The target is a type II toxin-antitoxin system RelE/ParE family toxin from Bacteroidota, or possibly one domain of it.

Target sequence: MGAYKISKECEIDISEIYEYGIEKFGLKQAQEYLIGLHNLFQTLTENSGIGTDASEFYLTLKRFVYKSHMVFYLQSESGIFIVRTLSQKYGLRTSFDIIISKK

Starting nanobody, numbered sequentially along the chain: QVQLVESGGGLVQAGGSLRLSCAASGFTFSKSIFHWYRQAPGKEREWVAAIGPSASSTHYADSVKGRFTISRDNAKNTVYLQMNSLKPEDTAVYYCNVLVFDGGEAFPFYWGQGTQVTVSA

Computed backbone of the complex, before any changes:
């Protein structure tokens, strides 16, 4: 099985998701949300082709919906690289300044 | 490997204060979300406080609001729990816990081994 890595920007994204979740829905629901997100990242390492094309933002980028968020990732030699996890409330066009992830 | 080591527990009289420390290693401290939990004998482990990477992002259980303060020192890779106005019902083993998305197969939550706090009447 491969492993996933996450970008520094995605670390911040996840922290923001968790903190918002604690404030809005409480600790238990916020933790369950993050556990599900971790499980999705593992699923993507095993089945990286299930995402849809996101190359309008960066060549070879893929995306996959997780509940109220969109996970953006790249396939790598050792697994996958999670670039961002962004709220679906954001319009794709408002993200023209696409995040270039470190590999 | 993620390591968390709690310290600073002890015996204190009601109304007193203690400061717990959680020394962290094996991950990027400045980007991580930390929690304090506690477990009294015969009870389930309960959440006490959380701190995010941002300086103002702190959260508390209702039972400790106004008495406990969570803080962090990124230079020392250490999280603190300042406990004031302690009550006998605060008696518990206190655990540090961190959220780390490290790409592994385990859940992204890691625990320390705990430090005992005992508050006498």
């Amino acid at each position: 099985m491969g492993a996933y890595k996450i970008s520094k920007e995605c670390e911040i994204d996840i922290s923001e998701i968790y903190e918002y979740g604690i404030e809005k829905f409480g600790l238990k629901q916020a933790q369950e949300y993050l556990i599900g997100l971790h499980n999705l990242f593992q699923t993507l390492t095993e089945n990286s082709g299930i995402g849809t094309d996101a190359s309008e933002f960066y060549l070879t980028l893929k995306r996959f919906v997780y509940k109220s968020h969109m996970v953006f990732y790249l396939q790598s030699e050792s697994g996958i690289f999670i670039v961002r996890t962004l709220s679906q409330k954001y319009g794709l066009r408002t993200s023209f300044d696409i995040i270039i992830s470190k590999k | 490997q993620v390591q968390l080591v709690e310290s600073g527990g002890g015996l204190v009289q009601a109304g007193g204060s203690l400061r717990l420390s959680c020394a962290a290693s094996g991950f990027t401290f400045s980007k991580s979300i930390f929690h304090w939990y506690r477990q009294a004998p015969g009870k389930e482990r309960e959440w006490v406080a959380a701190i995010g990477p941002s300086a103002s992002s702190t959260h508390y259980a209702d039972s400790v609001k106004g008495r406990f303060t969570i803080s962090r020192d990124n230079a020392k890779n250490t999280v603190y729990l300042q406990m004031n106005s302690l009550k006998p019902e605060d008696t518990a083993v206190y655990y540090c816990n961190v959220l780390v998305f490290d790409g592994g197969e385990a859940f992204p939550f890691y625990w320390g081994q705990g430090t005992q706090v005992t508050v006498s009447a």

All structures and binding effects here are computed predictions, not measurements.

Q: The first step swaps I33->L, S57->Y and G103->K in the nanobody. I33 in CDR1 rests against the target's S15 and Y18, S57 in CDR2 hydrogen-bonds to its E19, and G103 in CDR3 grazes its A3, Y4 and Q42. Is predicted binding weaker or stronger?

A: Much weaker, with no reliable placement on the target. Two small residues grow at once and may crowd the interface, but no single swap can be blamed.

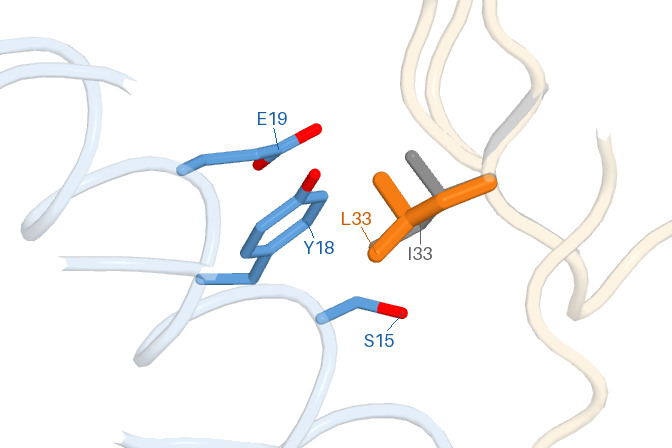
I33->L laid onto the earlier pose, with the old side chain gray, the new one orange and the target's S15, Y18 and E19 blue. These views use one predicted model apiece and draw its polar contacts as dashes; a bond that most other predictions lack is treated as absent in the text.

Q: The starting nanobody remains the working design. Which word fits its predicted binding with G103->L alone, at that lightly touching CDR3 position: stronger or weaker?

A: Neither; about equal, so the swap is not kept. The leucine finds no lasting partner. Its neighbor D102 now touches the target's Y4 but also nears the like-charged E11, and these effects may cancel.

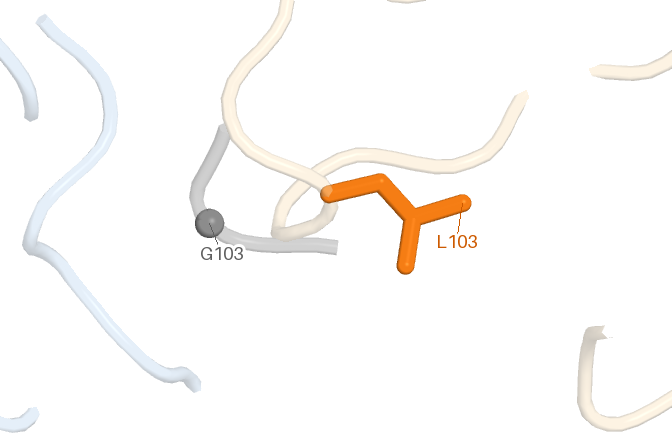
G103->L with the old binder laid onto the new pose and no target residue close enough to draw.

Q: The binder's H59 in CDR2 meets the target's I22, while in CDR3, P108 meets H38 and F109 covers Q31 and I35. How would you describe the predicted impact of H59->W, P108->Q and F109->N?

A: Strongly negative, most likely. No dependable pose emerges. Polar amides probably replace the two nonpolar rings poorly, though the bulky tryptophan could also contribute.

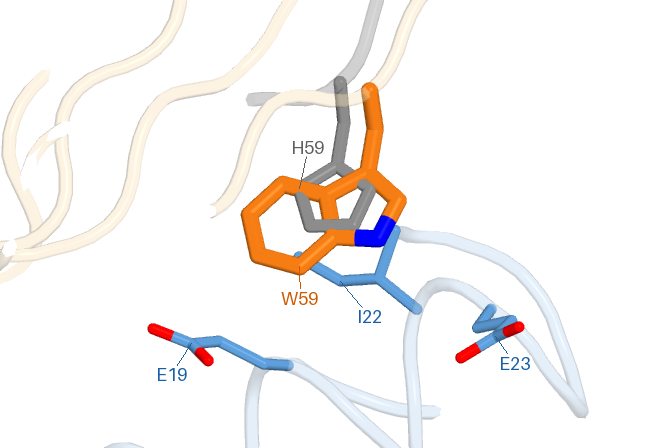
H59->W beside the target's E19, I22 and E23.

Q: Which direction does predicted affinity move with I33->A, at the binder position facing the target's S15 and Y18?

A: Sharply downward, and the complex becomes uncertain. Alanine's lone methyl probably leaves a gap against the target's helix.

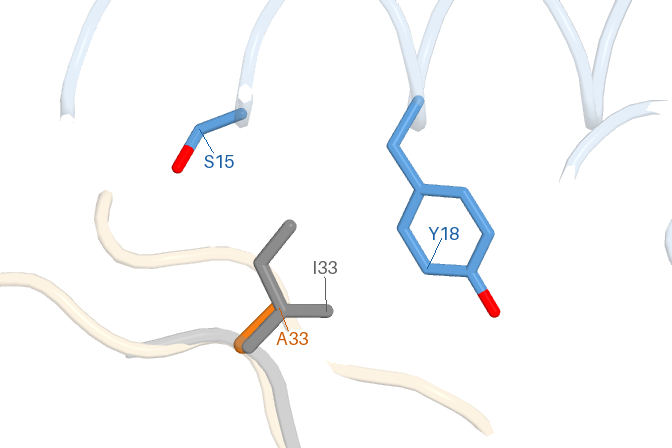
I33->A laid onto the earlier pose, near the target's S15 and Y18.

Q: The binder's F101 nestles among the target's Y4, I14, L34, H38 and F41, while P108 and F109 lie along its Q31, I35 and H38. With F101->G, P108->T and F109->T, is the design expected to keep, gain or lose binding?

A: Likely to lose a great deal, with no trustworthy pose. Removing all three CDR3 rings presumably sacrifices much nonpolar contact, though their shares cannot be separated.

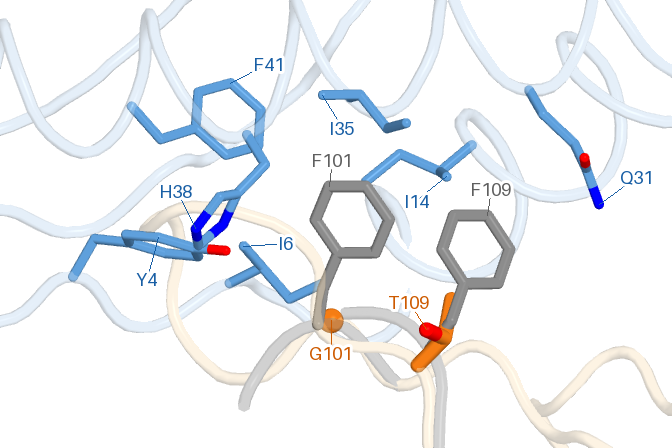
F101->G and F109->T laid onto the earlier pose, with the target's Y4, I14, Q31, I35, H38 and F41 among the residues shown.

Q: Is predicted binding weaker or stronger with only F101->P, in that largely hydrophobic target pocket?

A: Far weaker, again without a convincing pose. Proline is nonpolar, but it probably cannot reach as deep as phenylalanine, and it may bend the loop.

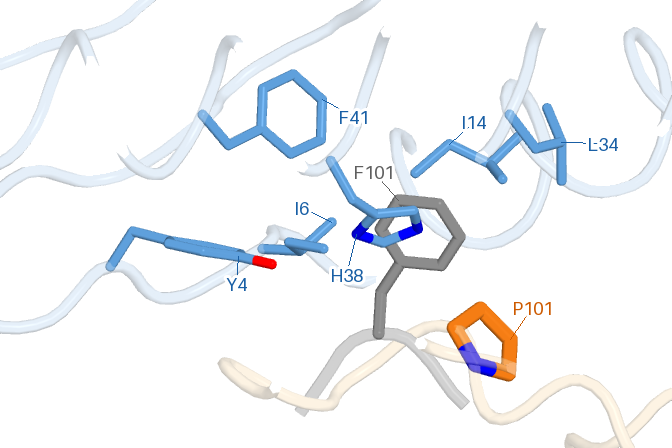
F101->P among the target's Y4, I6, I14, L34, H38 and F41.

Q: A106 in CDR3 hydrogen-bonds through its backbone to the target's H38. Which word suits the predicted binding of A106->S: stronger or weaker?

A: Neither; about equal, and alanine stays. Serine makes the same backbone bond, and its hydroxyl apparently adds nothing useful.

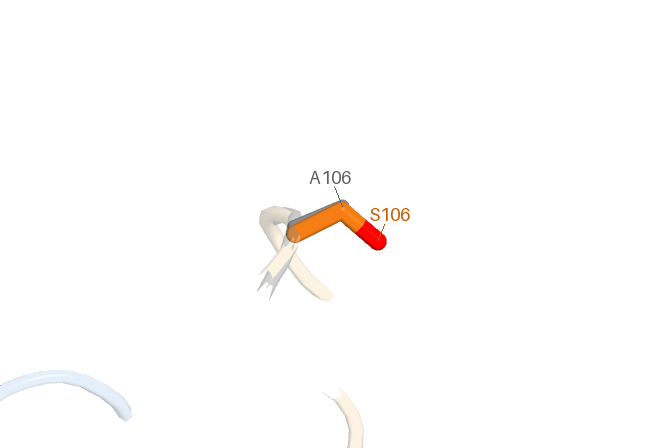
A106->S, with no target residue near enough to draw.

Q: The binder's I33 touches the target's S15 and Y18, F101 fills the pocket, and G104's backbone bonds to the target's Q42. What is the predicted impact of I33->D, F101->Y and G104->T?

A: Very negative, most likely, with no credible placement. Aspartate near the target's acidic E19, a hydroxyl in the pocket and a stiffer loop are all plausible causes.

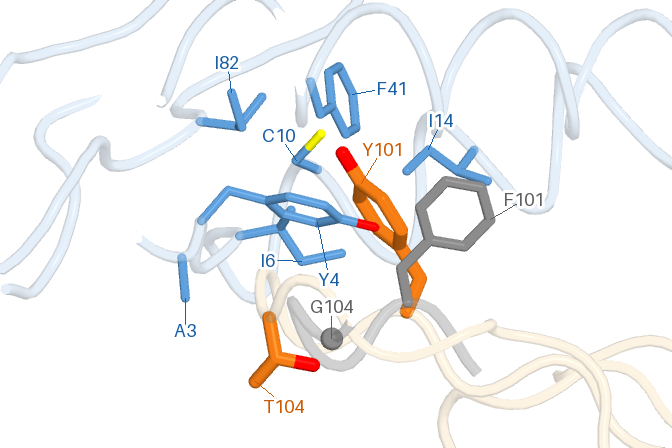
F101->Y and G104->T laid onto the earlier pose, near target residues including A3, Y4, I6, I14 and F41.

Q: Which way does predicted affinity move with G103->N, where the binder brushes the target's A3, Y4 and Q42?

A: Downward, and the pose is uncertain. Leucine was tolerated here, so size alone is an unlikely cause, and no contacts are available to explain the drop.

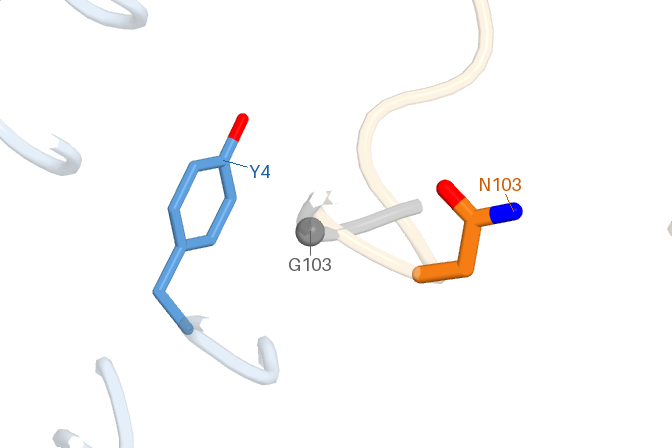
G103->N near the target's Y4.

Q: In CDR2, G52 skims the target's E19 and S57 bonds to it, while G104 in CDR3 bonds to its Q42. Should we expect G52->N, S57->I and G104->L to keep, gain or lose binding?

A: Likely to lose much of it, with no settled pose. Isoleucine cannot reproduce serine's side-chain hydrogen bond, and either glycine site may lack room, but the effects are entangled.

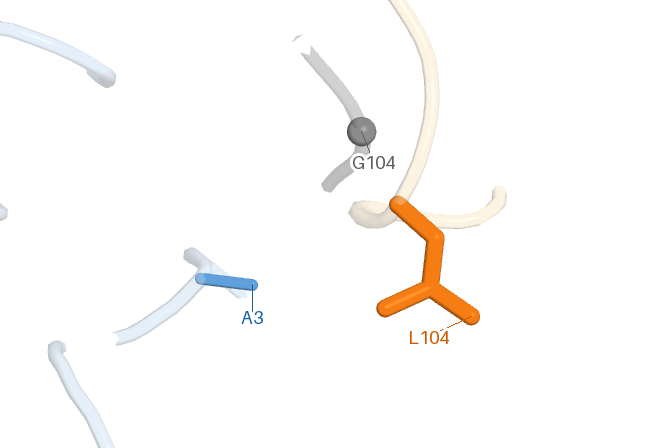
G104->L near the target's A3.

Q: D102 in CDR3 makes only faint contact with the target's Y4. Is predicted binding weaker or stronger with D102->R?

A: Much stronger, and this becomes the working design. R102's backbone hydrogen-bonds to Y4, on a target strand. The binder's I33 also reaches E19 and F109 reaches Y18, while A106 loses its bond to H38. Arginine shows no salt bridge, so the gain may come from reseating the loop and removing a negative charge near the target's E11.

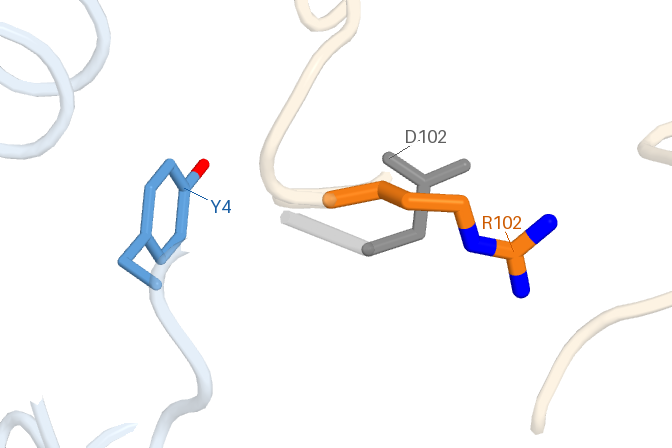
D102->R beside the target's Y4.

Q: With R102 in place, the binder's A106 only grazes the target's H38 and N39. Pick the word for the predicted binding of A106->P: stronger or weaker?

A: Stronger, and the swap joins the working design. Proline touches those residues just as lightly, while the binder's K31 gains contact with the target's I12. Local contacts do not explain the gain, but proline may steady CDR3 in a useful shape.

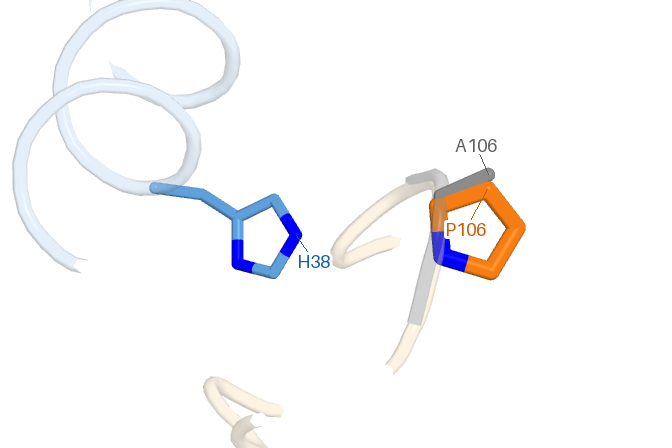
A106->P near the target's H38.

Q: The binder's S57 hydrogen-bonds to the target's E19. How would you describe the predicted impact of S57->T?

A: Negligible, most likely, so serine stays. Threonine loses the bond and only skims E19, which suggests this bond is dispensable here.

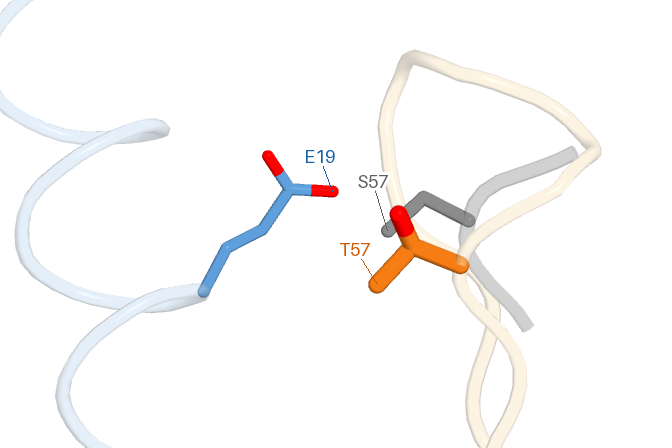
S57->T beside the target's E19.

Q: The binder's F101 is now surrounded by the target's Y4, I14, L34, L37, H38 and F41. Where does predicted affinity go with F101->Y?

A: Downward. Tyrosine keeps those neighbors and adds hydrogen bonds to the backbone of L34 and H38, but the backbone bond between the binder's G103 and the target's Y4 disappears. Fitting the hydroxyl may displace the loop, costing more than the new bonds return.

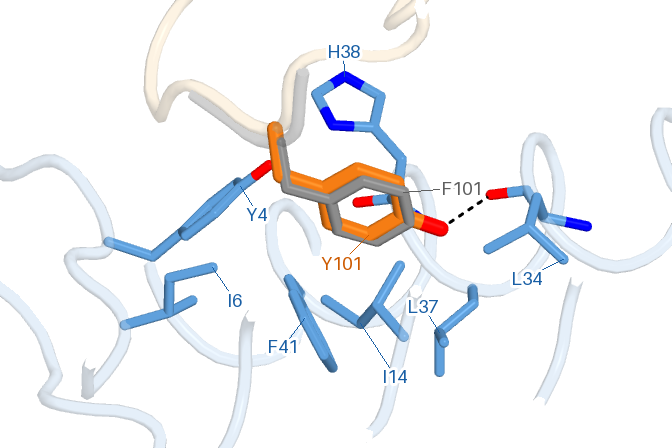
F101->Y among the target's Y4, I6, I14, L34, L37, H38 and F41.

Q: In CDR1, K31 touches the target's E11 and I12 and bonds through its backbone to S15, while I33 meets S15, Y18 and E19. A55 in CDR2 has no lasting partner. Are K31->R, I33->F and A55->G expected to keep, gain or lose binding?

A: Likely to gain, and all three enter the working design. R31 trades the I12 and S15 contacts for a salt bridge with E11, though it also lies against the like-charged K8. F33 spreads across Y18, E19 and I22, and G55 still has no steady contact. The binder's H59 gains a hydrogen bond to E19, while F109 leaves Y18. The charge pairing and broader ring plausibly help, but neither is tested alone.

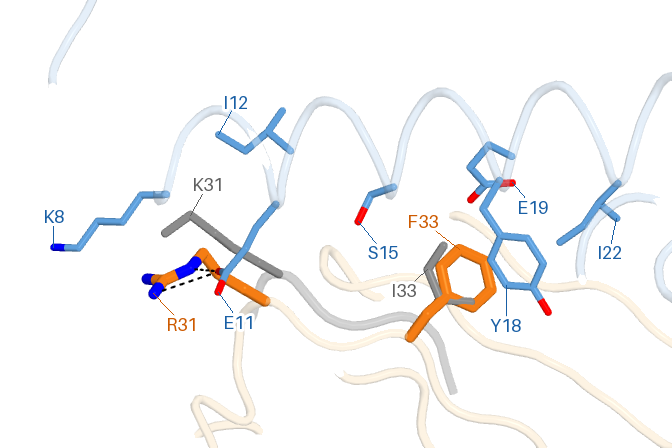
K31->R and I33->F beside the target's K8, E11, I12, S15, Y18, E19 and I22.

Q: The binder's P108 sits against the target's I35 and H38. Is predicted binding weaker or stronger with P108->T?

A: Much weaker. Threonine makes no lasting contact and the pose shifts. The binder's F33, H35 and H59 pick up the target's S15, L27 and E23, respectively, while R31 loses its snug fit against K8 and E11. Proline probably supplies both a nonpolar surface and a fixed bend in the loop.

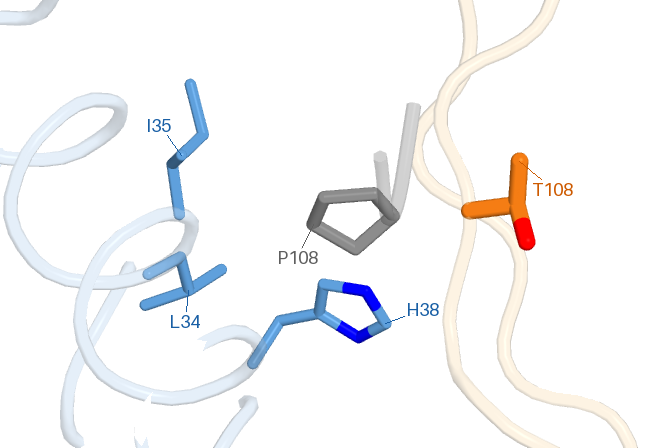
P108->T near the target's L34, I35 and H38.

Q: The binder's G103 now shares a backbone-to-backbone hydrogen bond with the target's Y4. Which word fits the predicted binding of G103->L in this setting: stronger or weaker?

A: Weaker. Leucine touches the target's M1, A3, Y4 and Q42, and the binder's F101 and F107 reach I6 and I35. However, positions 102 and 103 lose their bonds to Y4, F101 loses touch with it, and H59 loses its bond to E19. The same swap was neutral earlier, probably because there was no backbone pairing with Y4 to disrupt.

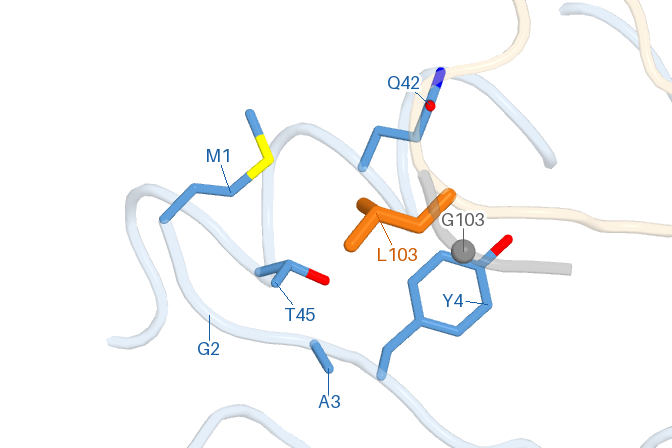
G103->L among the target's M1, G2, A3, Y4, Q42 and T45.

The best design overall carries K31->R, I33->F, A55->G, D102->R and A106->P. It has a confidently modelled interface and is predicted to bind far better than the starting nanobody.

Final sequence: QVQLVESGGGLVQAGGSLRLSCAASGFTFSRSFFHWYRQAPGKEREWVAAIGPSGSSTHYADSVKGRFTISRDNAKNTVYLQMNSLKPEDTAVYYCNVLVFRGGEPFPFYWGQGTQVTVSA

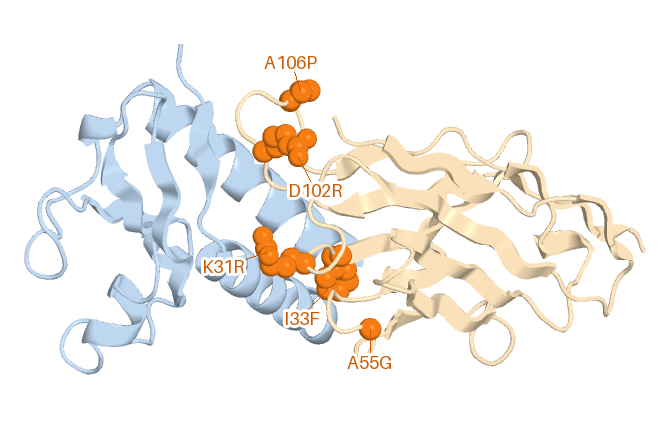
The whole final complex, with the target pale blue, the binder pale orange and side chains that differ from the start as orange spheres.

For this target, the predictions favor a CDR3 that places phenylalanine at 101 in the pocket around the target's I14, L34, L37 and F41. They favor arginine over aspartate at binder position 102 and glycine at 103, with both backbones bonded to the target's Y4. Proline is preferred at 106 and 108, probably in part to shape the loop. In CDR1, position 33 needs bulk against the target's Y18, and phenylalanine there does well together with R31 paired to the target's E11.

The binder's H35 and Y37 bond to the target's Y18 and Q31, its G104 bonds to Q42, and its F109 covers Q31 and I35, though none is tested alone. Binder position 57 accepts serine or threonine. The predictions argue against shrinking 33 or 101, adding a hydroxyl at 101, putting threonine at 108, or gaining side-chain contacts at the expense of the backbone pairing with the target's Y4.